# Designing a minibinder for a DUF3024 domain protein

How does a small helical protein grip a surface where oily side chains, charges and exposed backbone lie side by side? Nonpolar groups favor being covered, but a polar group that loses its water needs a new partner. This site, on a DUF3024 domain-containing protein from Spirochaetae bacterium HGW-Spirochaetae-6, poses both demands to an 86-residue binder. All structures and binding effects here are computed rather than measured, and may be mistaken.

Target sequence: MPFNDIEKFKYEKIADKFLEKRRPPIHIRNKLDISYKIIDTSIEIYEIRPSWRDEKEILETPVAKAKFIKKTKTWKIYWQRADLKWHKYDPNPEVQLLDDFFKIVDEDKNCCFWG

Starting binder: QRLKKLRRMKEMAEKILEMIENGEDPEKIHKEIQEFKRFVAKNPLFPFKLRMFEYFERRGKDHPEAFAVFEWYLKQLLRRLRRLLQ

Modelled complex:
């Protein structure tokens, strides 16, 4: 069951605050930007860039995912490896608050999300 | 041993950033970036995505935008390395 409108607005506000902090400067954004999507009960972070072959085509590369678990009211954290699959983020696989997910992604202490 | 490799990575990243900020010869900067890439590949400290090199290689050293994007990635990497090495 997806998030209701109240939950969605709450999580969008938290995600927007993360974007304000992490987005590259305006002059780079046409070559590299960051976005998120809310899909069912997950929030997914992407890097965005135009395709080398056709600059009208926008490529979205998955970075991190937080999946809300209704039973525990927690968020499971995933990252995408070179195999293009979601993998459990073993250093911090689950957090209580969505804010903690974004803090972990921003700090990237294990160099798993960015670069 | 891991700490030593992290310090070396930080030193290489700082050197490249300084060269870019000083406007040094693009060919010299390119060579340093290739050395850095080889170091990262040879010393896999993390499951490192290497996306920071992809943009530079595809746009080349003769495209001014490549240095700006690479500089942004270097600054983000250095912020993380400095935090890890405190």
């Amino acid at each position: 069951m997806p998030f209701n409108d109240i939950e969605k607005f709450k999580y969008e506000k938290i995600a927007d605050k993360f974007l304000e902090k992490r987005r590259p400067p305006i002059h780079i954004r046409n070559k590299l930007d960051i976005s998120y999507k809310i899909i069912d009960t997950s929030i997914e972070i992407y890097e965005i860039r135009p395709s080398w072959r056709d600059e009208k085509e926008i490529l979205e590369t998955p970075v991190a995912k937080a999946k809300f678990i209704k039973k525990t009211k927690t968020w499971k954290i995933y990252w995408q490896r070179a195999d293009l699959k979601w993998h459990k983020y073993d250093p911090n696989p689950e957090v209580q608050l969505l804010d903690d997910f974004f803090k972990i992604v921003d700090e990237d202490k294990n160099c798993c999300f960015w670069g | 041993q891991r700490l030593k490799k992290l310090r070396r990575m930080k030193e290489m990243a700082e050197k490249i950033l300084e060269m870019i900020e000083n406007g040094e010869d693009p060919e010299k900067i390119h060579k340093e970036i290739q050395e850095f890439k080889r170091f990262v590949a040879k010393n896999p400290l993390f499951p490192f995505k290497l996306r920071m090199f992809e943009y530079f290689e595809r746009r080349g050293k003769d495209h001014p935008e490549a240095f700006a994007v690479f500089e942004w990635y270097l600054k983000q990497l250095l912020r993380r390395l400095r935090r890890l090495l405190q």

Each variant is made from the best design so far and compared with it. Replacements always refer to the binder.

## 1. What happens with F48W/W72L/R80W?

The binder's F48 has no lasting contact, while its W72 rests against target P24, P25, I28 and L32. Its R80 forms a salt bridge with target D108 and a hydrogen bond to the backbone of W114.

The variant comes out behind in the prediction. It cannot be placed on the target reliably, so its contacts are unknown. Losing a broad ring at 72 or a charge at 80 could matter, but the replacements cannot be judged separately.

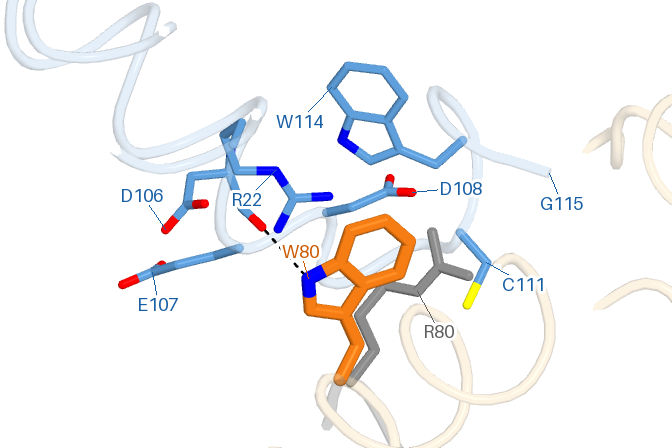
R80W near target D108, W114 and G115, with the old side chain gray, the new one orange and target residues blue. Throughout, dashed lines are the polar contacts of just the one model drawn; the text goes by what most predictions agree on, which may be fewer bonds.

## 2. What does L84S do?

L84, near the end of the binder's fourth helix, leans on target K109.

The prediction is about level, and the leucine stays. Serine makes no lasting contact, while binder R79 gains a salt bridge with target D106. The leucine's contact seems dispensable.

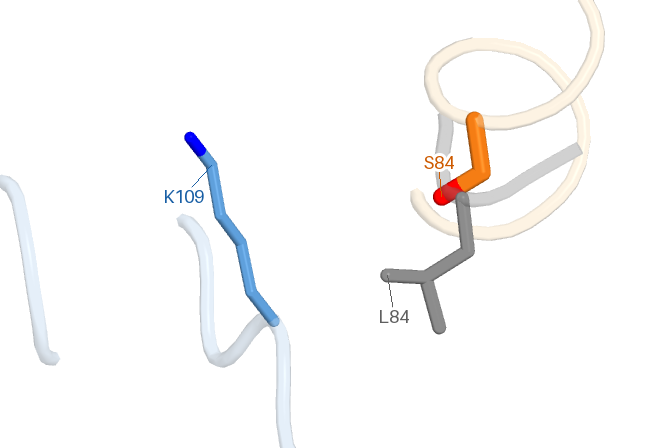
L84S beside target K109.

## 3. How does K49S/R51N/L84Q compare?

Binder K49 hydrogen-bonds to the backbone of target Q80 and F113. Binder R51 pairs with target E47 and lies against R49 and T61, and binder L84 touches target K109.

This variant roughly ties in the prediction and is set aside. The salt bridge to target E47 goes, but S49 and N51 both bond to the backbone of target G115, and Q84 to that of K109. New hydrogen bonds may offset the losses.

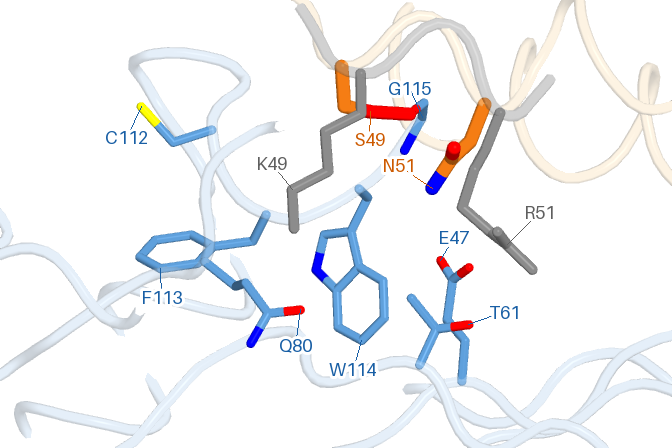
R51N and K49S near target E47, T61, Q80, F113 and G115.

## 4. What follows from Y73K?

Y73, in the binder's fourth helix, lies against target L32 and G115, the last residue of the target chain.

Lysine comes out ahead in the prediction and is carried forward. It keeps both contacts, adds a salt bridge with target E47 and hydrogen-bonds to the backbone of G115. Lysine probably suits this spot because its hydrocarbon stem can cover the leucine while its charged tip reaches oxygen atoms beyond.

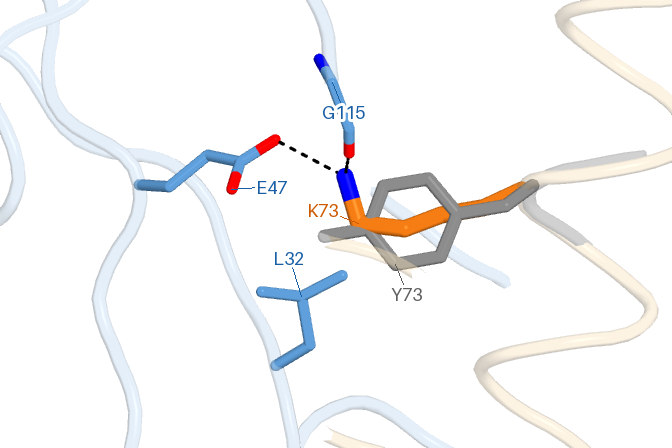
Y73K with target L32, E47 and G115.

## 5. And K73M?

Binder K73 now links target L32, E47 and G115. Methionine is similarly long and flexible, but uncharged.

In the prediction, methionine falls behind, and no dependable binding arrangement emerges. K73 stays. The comparison suggests that lysine's value lies in its charged tip as well as its reach.

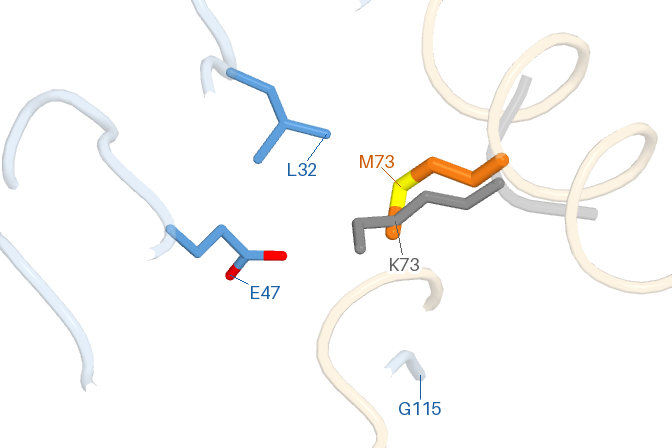
K73M with target L32, E47 and G115.

## 6. What difference does M52F make?

M52, in the binder's third helix, only grazes target G115.

The prediction hardly moves, so methionine remains. Phenylalanine settles against target G115 and bonds to it through the backbone, while binder R51 loses touch with target T61. Either nonpolar side chain appears acceptable.

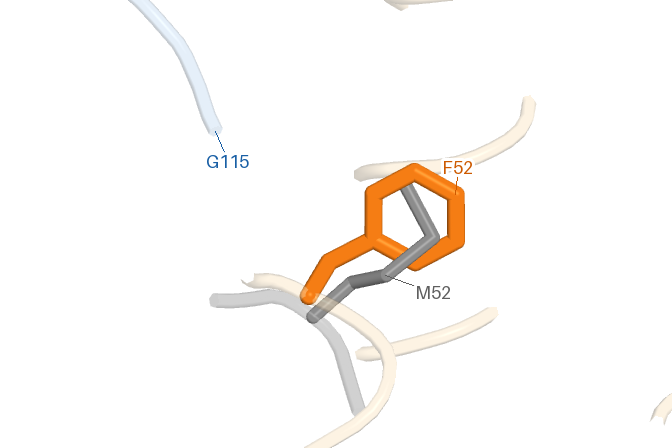
M52F beside target G115.

## 7. Where does F46D/L50R lead?

F46, in a binder loop, rests on target C111. L50, in the third helix, rests on target G115.

The pair comes out behind in the prediction and is dropped. D46 has no lasting contact, and R50 merely brushes target A82. Charged groups may be poor substitutes for this nonpolar packing, though either replacement could be responsible.

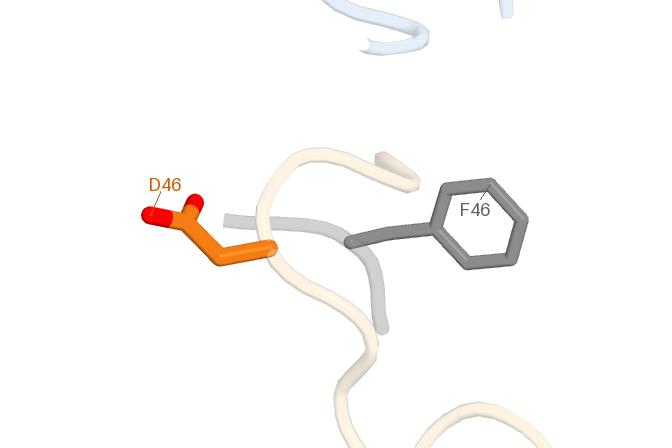
F46D, with the old binder laid onto the new pose and no target residue close enough to draw.

## 8. How does R59E/K73H/L84A fare?

Binder R59 touches target W52 and pairs with E55. Binder K73 bridges to target E47, and binder L84 meets target K109.

The prediction puts this variant behind the best design so far. The binder shifts, E59 pairs with target R49, and A84 makes no lasting contact. H73 keeps target G115 but loses L32 and E47. A shorter, mostly neutral histidine is a plausible cause, although the other replacements may contribute.

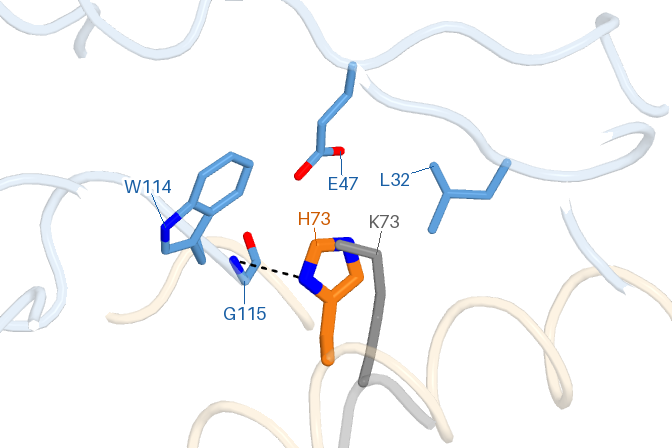
K73H near target L32, E47, W114 and G115.

## 9. What comes of F48K/M52N?

In the best design so far, binder F48 lies against target C111, C112, W114 and G115. Binder M52 just reaches target G115.

Together the replacements come out ahead in the prediction, and both are kept. K48 hydrogen-bonds to the backbone of target Q80, makes a backbone bond with C111, and touches C112 and F113. N52 remains at the margin. The new bonds may explain the gain, but this variant alone cannot divide the credit.

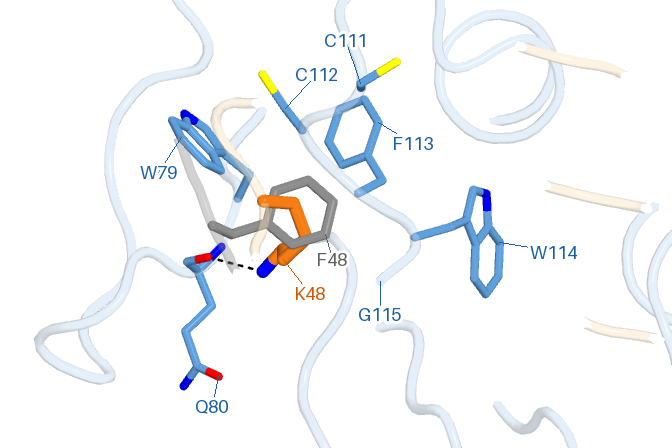
F48K among target W79, Q80 and C111 through G115.

## 10. What is the effect of L45A?

L45 sits in the binder loop before the third helix and has no lasting target contact.

Alanine comes out behind in the prediction, so leucine stays. A45 makes no contact either, yet the binder moves: its F46 leaves target C111, and its K48 loses target Q80 and C112. The leucine may support the loop that positions these neighbors.

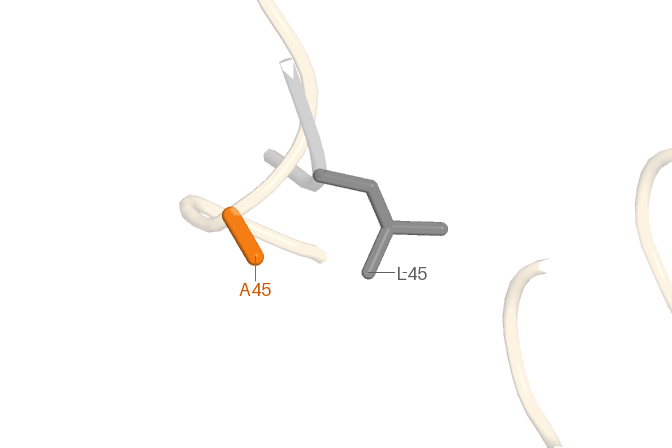
L45A, with the old binder laid onto the new pose and no target residue near enough to show.

## 11. What about R59Y?

Binder R59, in the third helix, forms a salt bridge with target E55 but also sits near the like charge of target K31.

Neither design leads in the prediction, and arginine is retained. Tyrosine lies against target W52 instead. Ring packing and relief from repulsion may balance the lost salt bridge.

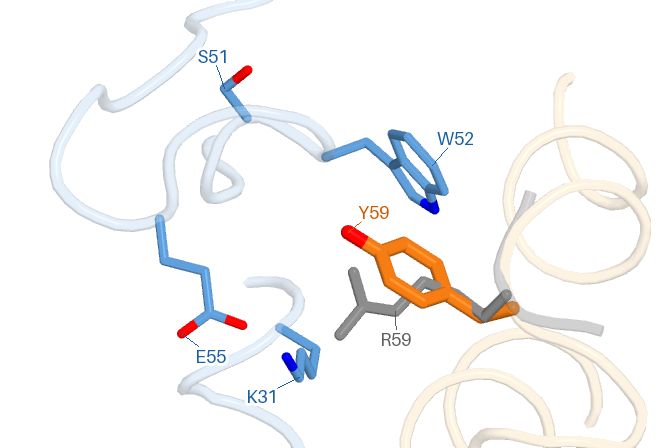
R59Y near target K31, W52 and E55.

## 12. What does N52M change?

Binder N52 makes only glancing contact with target G115. This replacement restores the starting residue.

Methionine comes out ahead in the prediction and is adopted. Its contact is just as faint, so the interface does not explain the gain; methionine's greater tendency to form a helix might. The design now differs from variant 4 only by F48K, which points to that lysine as the source of the gain in variant 9.

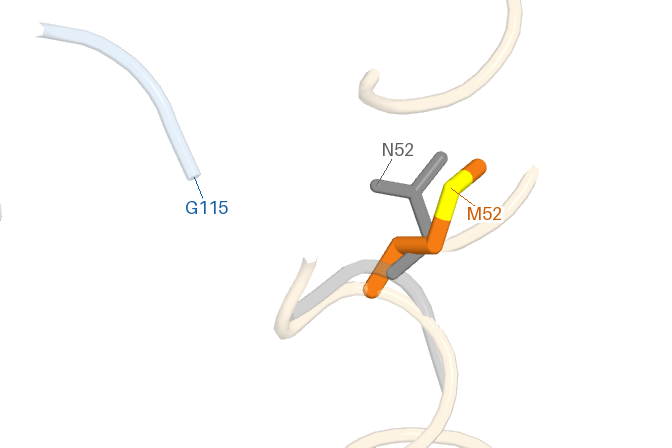
N52M beside target G115.

## 13. How does K48P/L50F/M52Q turn out?

Binder K48 bonds to the backbone of target Q80 and C111. Binder L50 and M52 each skim target G115.

This variant lands far behind in the prediction and is discarded. The binder shifts, with P48 against target R81 and A82, F50 against G115, and Q52 grazing T61. Binder K73 and R80 also lose hydrogen bonds. Proline lacks both lysine's amine and a backbone NH, making it a likely contributor, though it is not tested alone.

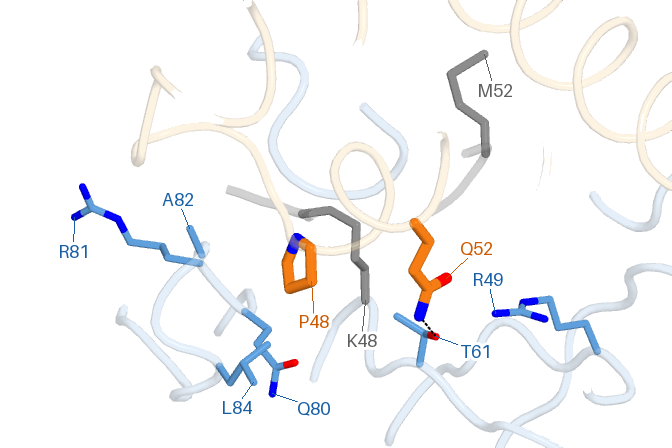
K48P and M52Q near target T61, Q80, R81 and A82, with the old binder laid onto the new pose.

## 14. What results from L3R/W72F/R80L?

L3, in the binder's first helix, has no lasting target contact. Binder W72 covers target P24, P25 and I28, while binder R80 pairs with target D108 and bonds to the backbone of W114.

The prediction places the variant far behind, and none of it is kept. R3 finds no partner, F72 still covers the same patch along with target R23 and L32, and L80 touches target C111. The smaller ring, the lost polar bonds at 80, or both could be to blame.

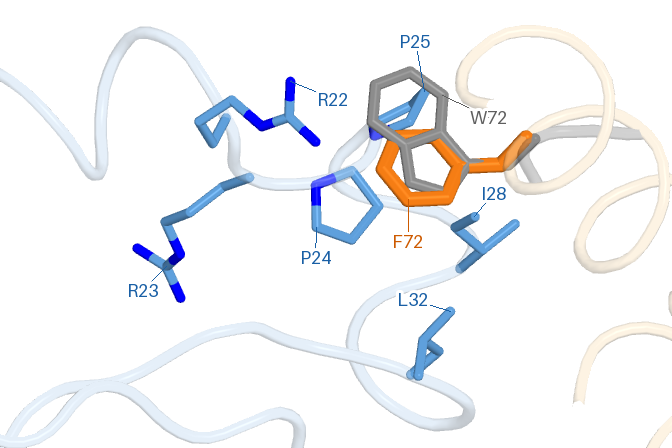
W72F near target R23, P24, P25, I28 and L32.

## 15. What happens with P47Q/L50Y/R58A?

All these positions lie in the binder's third helix. P47 touches target W79, C111 and C112, L50 grazes target G115, and R58 lies against target W52.

The combination comes out ahead in the prediction and becomes the best design so far. Q47 and Y50 have no lasting contact, while A58 still meets target W52. Elsewhere, binder R2 and K48 gain backbone hydrogen bonds to target K109 and C112 respectively, though other contacts go. The benefit may be indirect, through how the helix sits, and no single replacement can claim it.

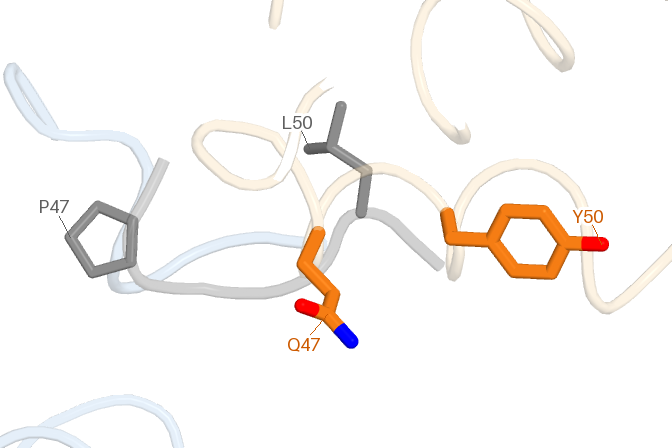
P47Q and L50Y, with the old binder laid onto the new pose and no target residue within drawing distance.

## 16. What does W72F do alone?

Binder W72 spreads over target P24, P25, I28 and L32.

Phenylalanine comes out far behind in the prediction, so tryptophan stays. F72 touches the same residues, although binder R83 loses its salt bridge with target E107. The broader tryptophan ring probably covers this nonpolar patch more fully. This replacement could also account for much of the setback in variant 14.

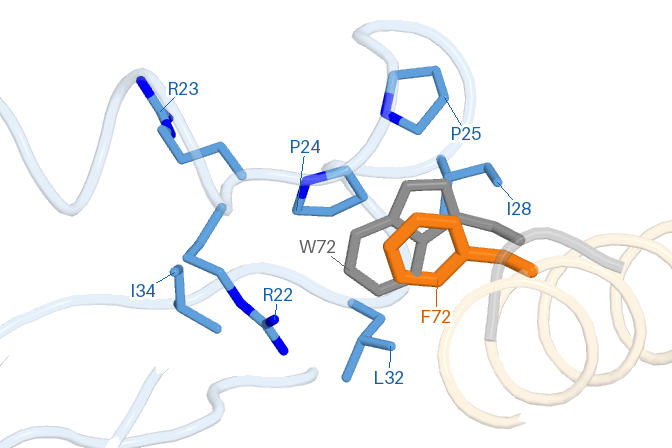
W72F with target P24, P25, I28 and L32.

## 17. How does F46G compare?

Binder F46 rests its ring against target C111.

In the prediction the glycine variant trails by a wide margin, and F46 is retained. G46 only brushes target N110 and C111. Binder K48 loses its bonds to target Q80 and C112, and binder K49 leaves target C111. The ring probably anchors the loop, which also fits the result with aspartate in variant 7.

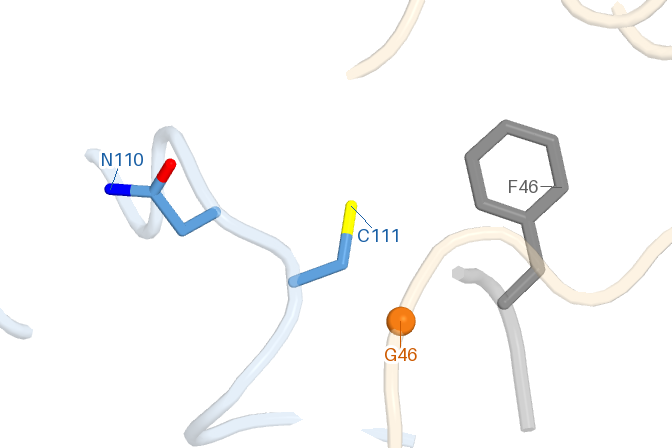
F46G beside target N110 and C111.

## 18. What follows from R51A?

Binder R51 forms a salt bridge with target E47 and touches T61 and G115, despite the nearby positive charge of target R49.

Alanine comes out far behind in the prediction and is not kept. A51 is left with a backbone bond to target G115, and binder K48 again loses target Q80 and C112. Arginine seems to help seat the helix. Since asparagine is tolerated in variant 3, with other replacements and in an earlier design, the salt bridge may not be the whole explanation.

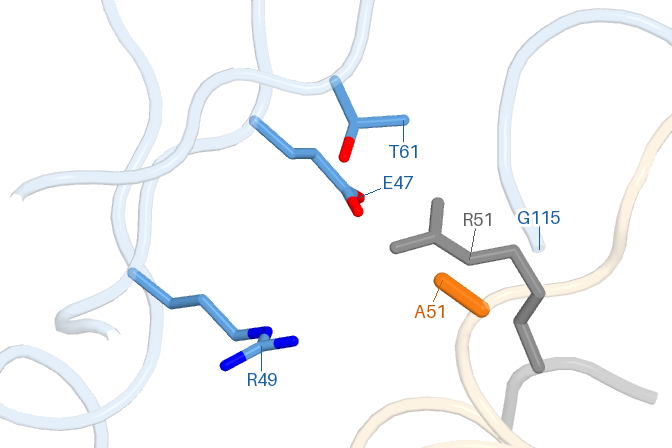
R51A near target E47, R49, T61 and G115.

## Which design leads overall?

Variant 15 is the overall best, far ahead of the start in the prediction and with a confidently modelled interface. It carries P47Q/F48K/L50Y/R58A/Y73K.

Final binder: QRLKKLRRMKEMAEKILEMIENGEDPEKIHKEIQEFKRFVAKNPLFQKKYRMFEYFEARGKDHPEAFAVFEWKLKQLLRRLRRLLQ

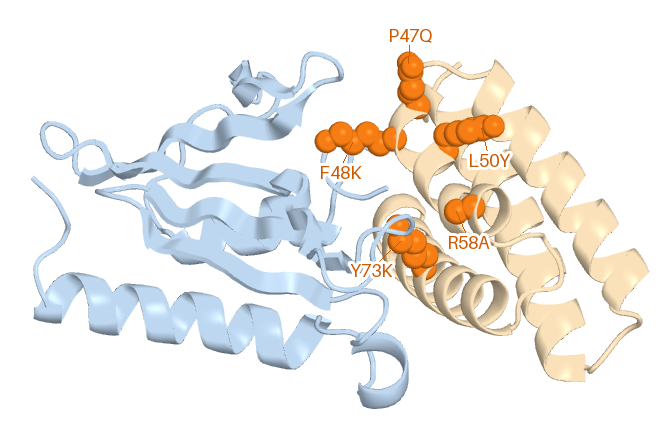
The final complex, with the target pale blue, the binder pale orange and side chains that differ from the start as orange spheres.

## What does this target want from a binder?

The predictions favor aromatic anchors: tryptophan at binder position 72 over target P24, P25, I28 and L32, and phenylalanine at 46 against target C111. They also favor long, positive side chains. Binder K73 and R51 meet target E47 and G115, while binder K48 bonds to exposed target backbone at Q80 and C112.

Methionine or phenylalanine suits binder position 52, and positions 59 and 84 appear forgiving. Q47, Y50 and A58 are supported only as a group, and R80 is never replaced alone.

The predictions argue against shrinking the rings at 46 or 72, removing the charge at 73, placing asparagine at 52, or trimming R51 to alanine. They also favor keeping L45, which seems to support the interface without touching the target.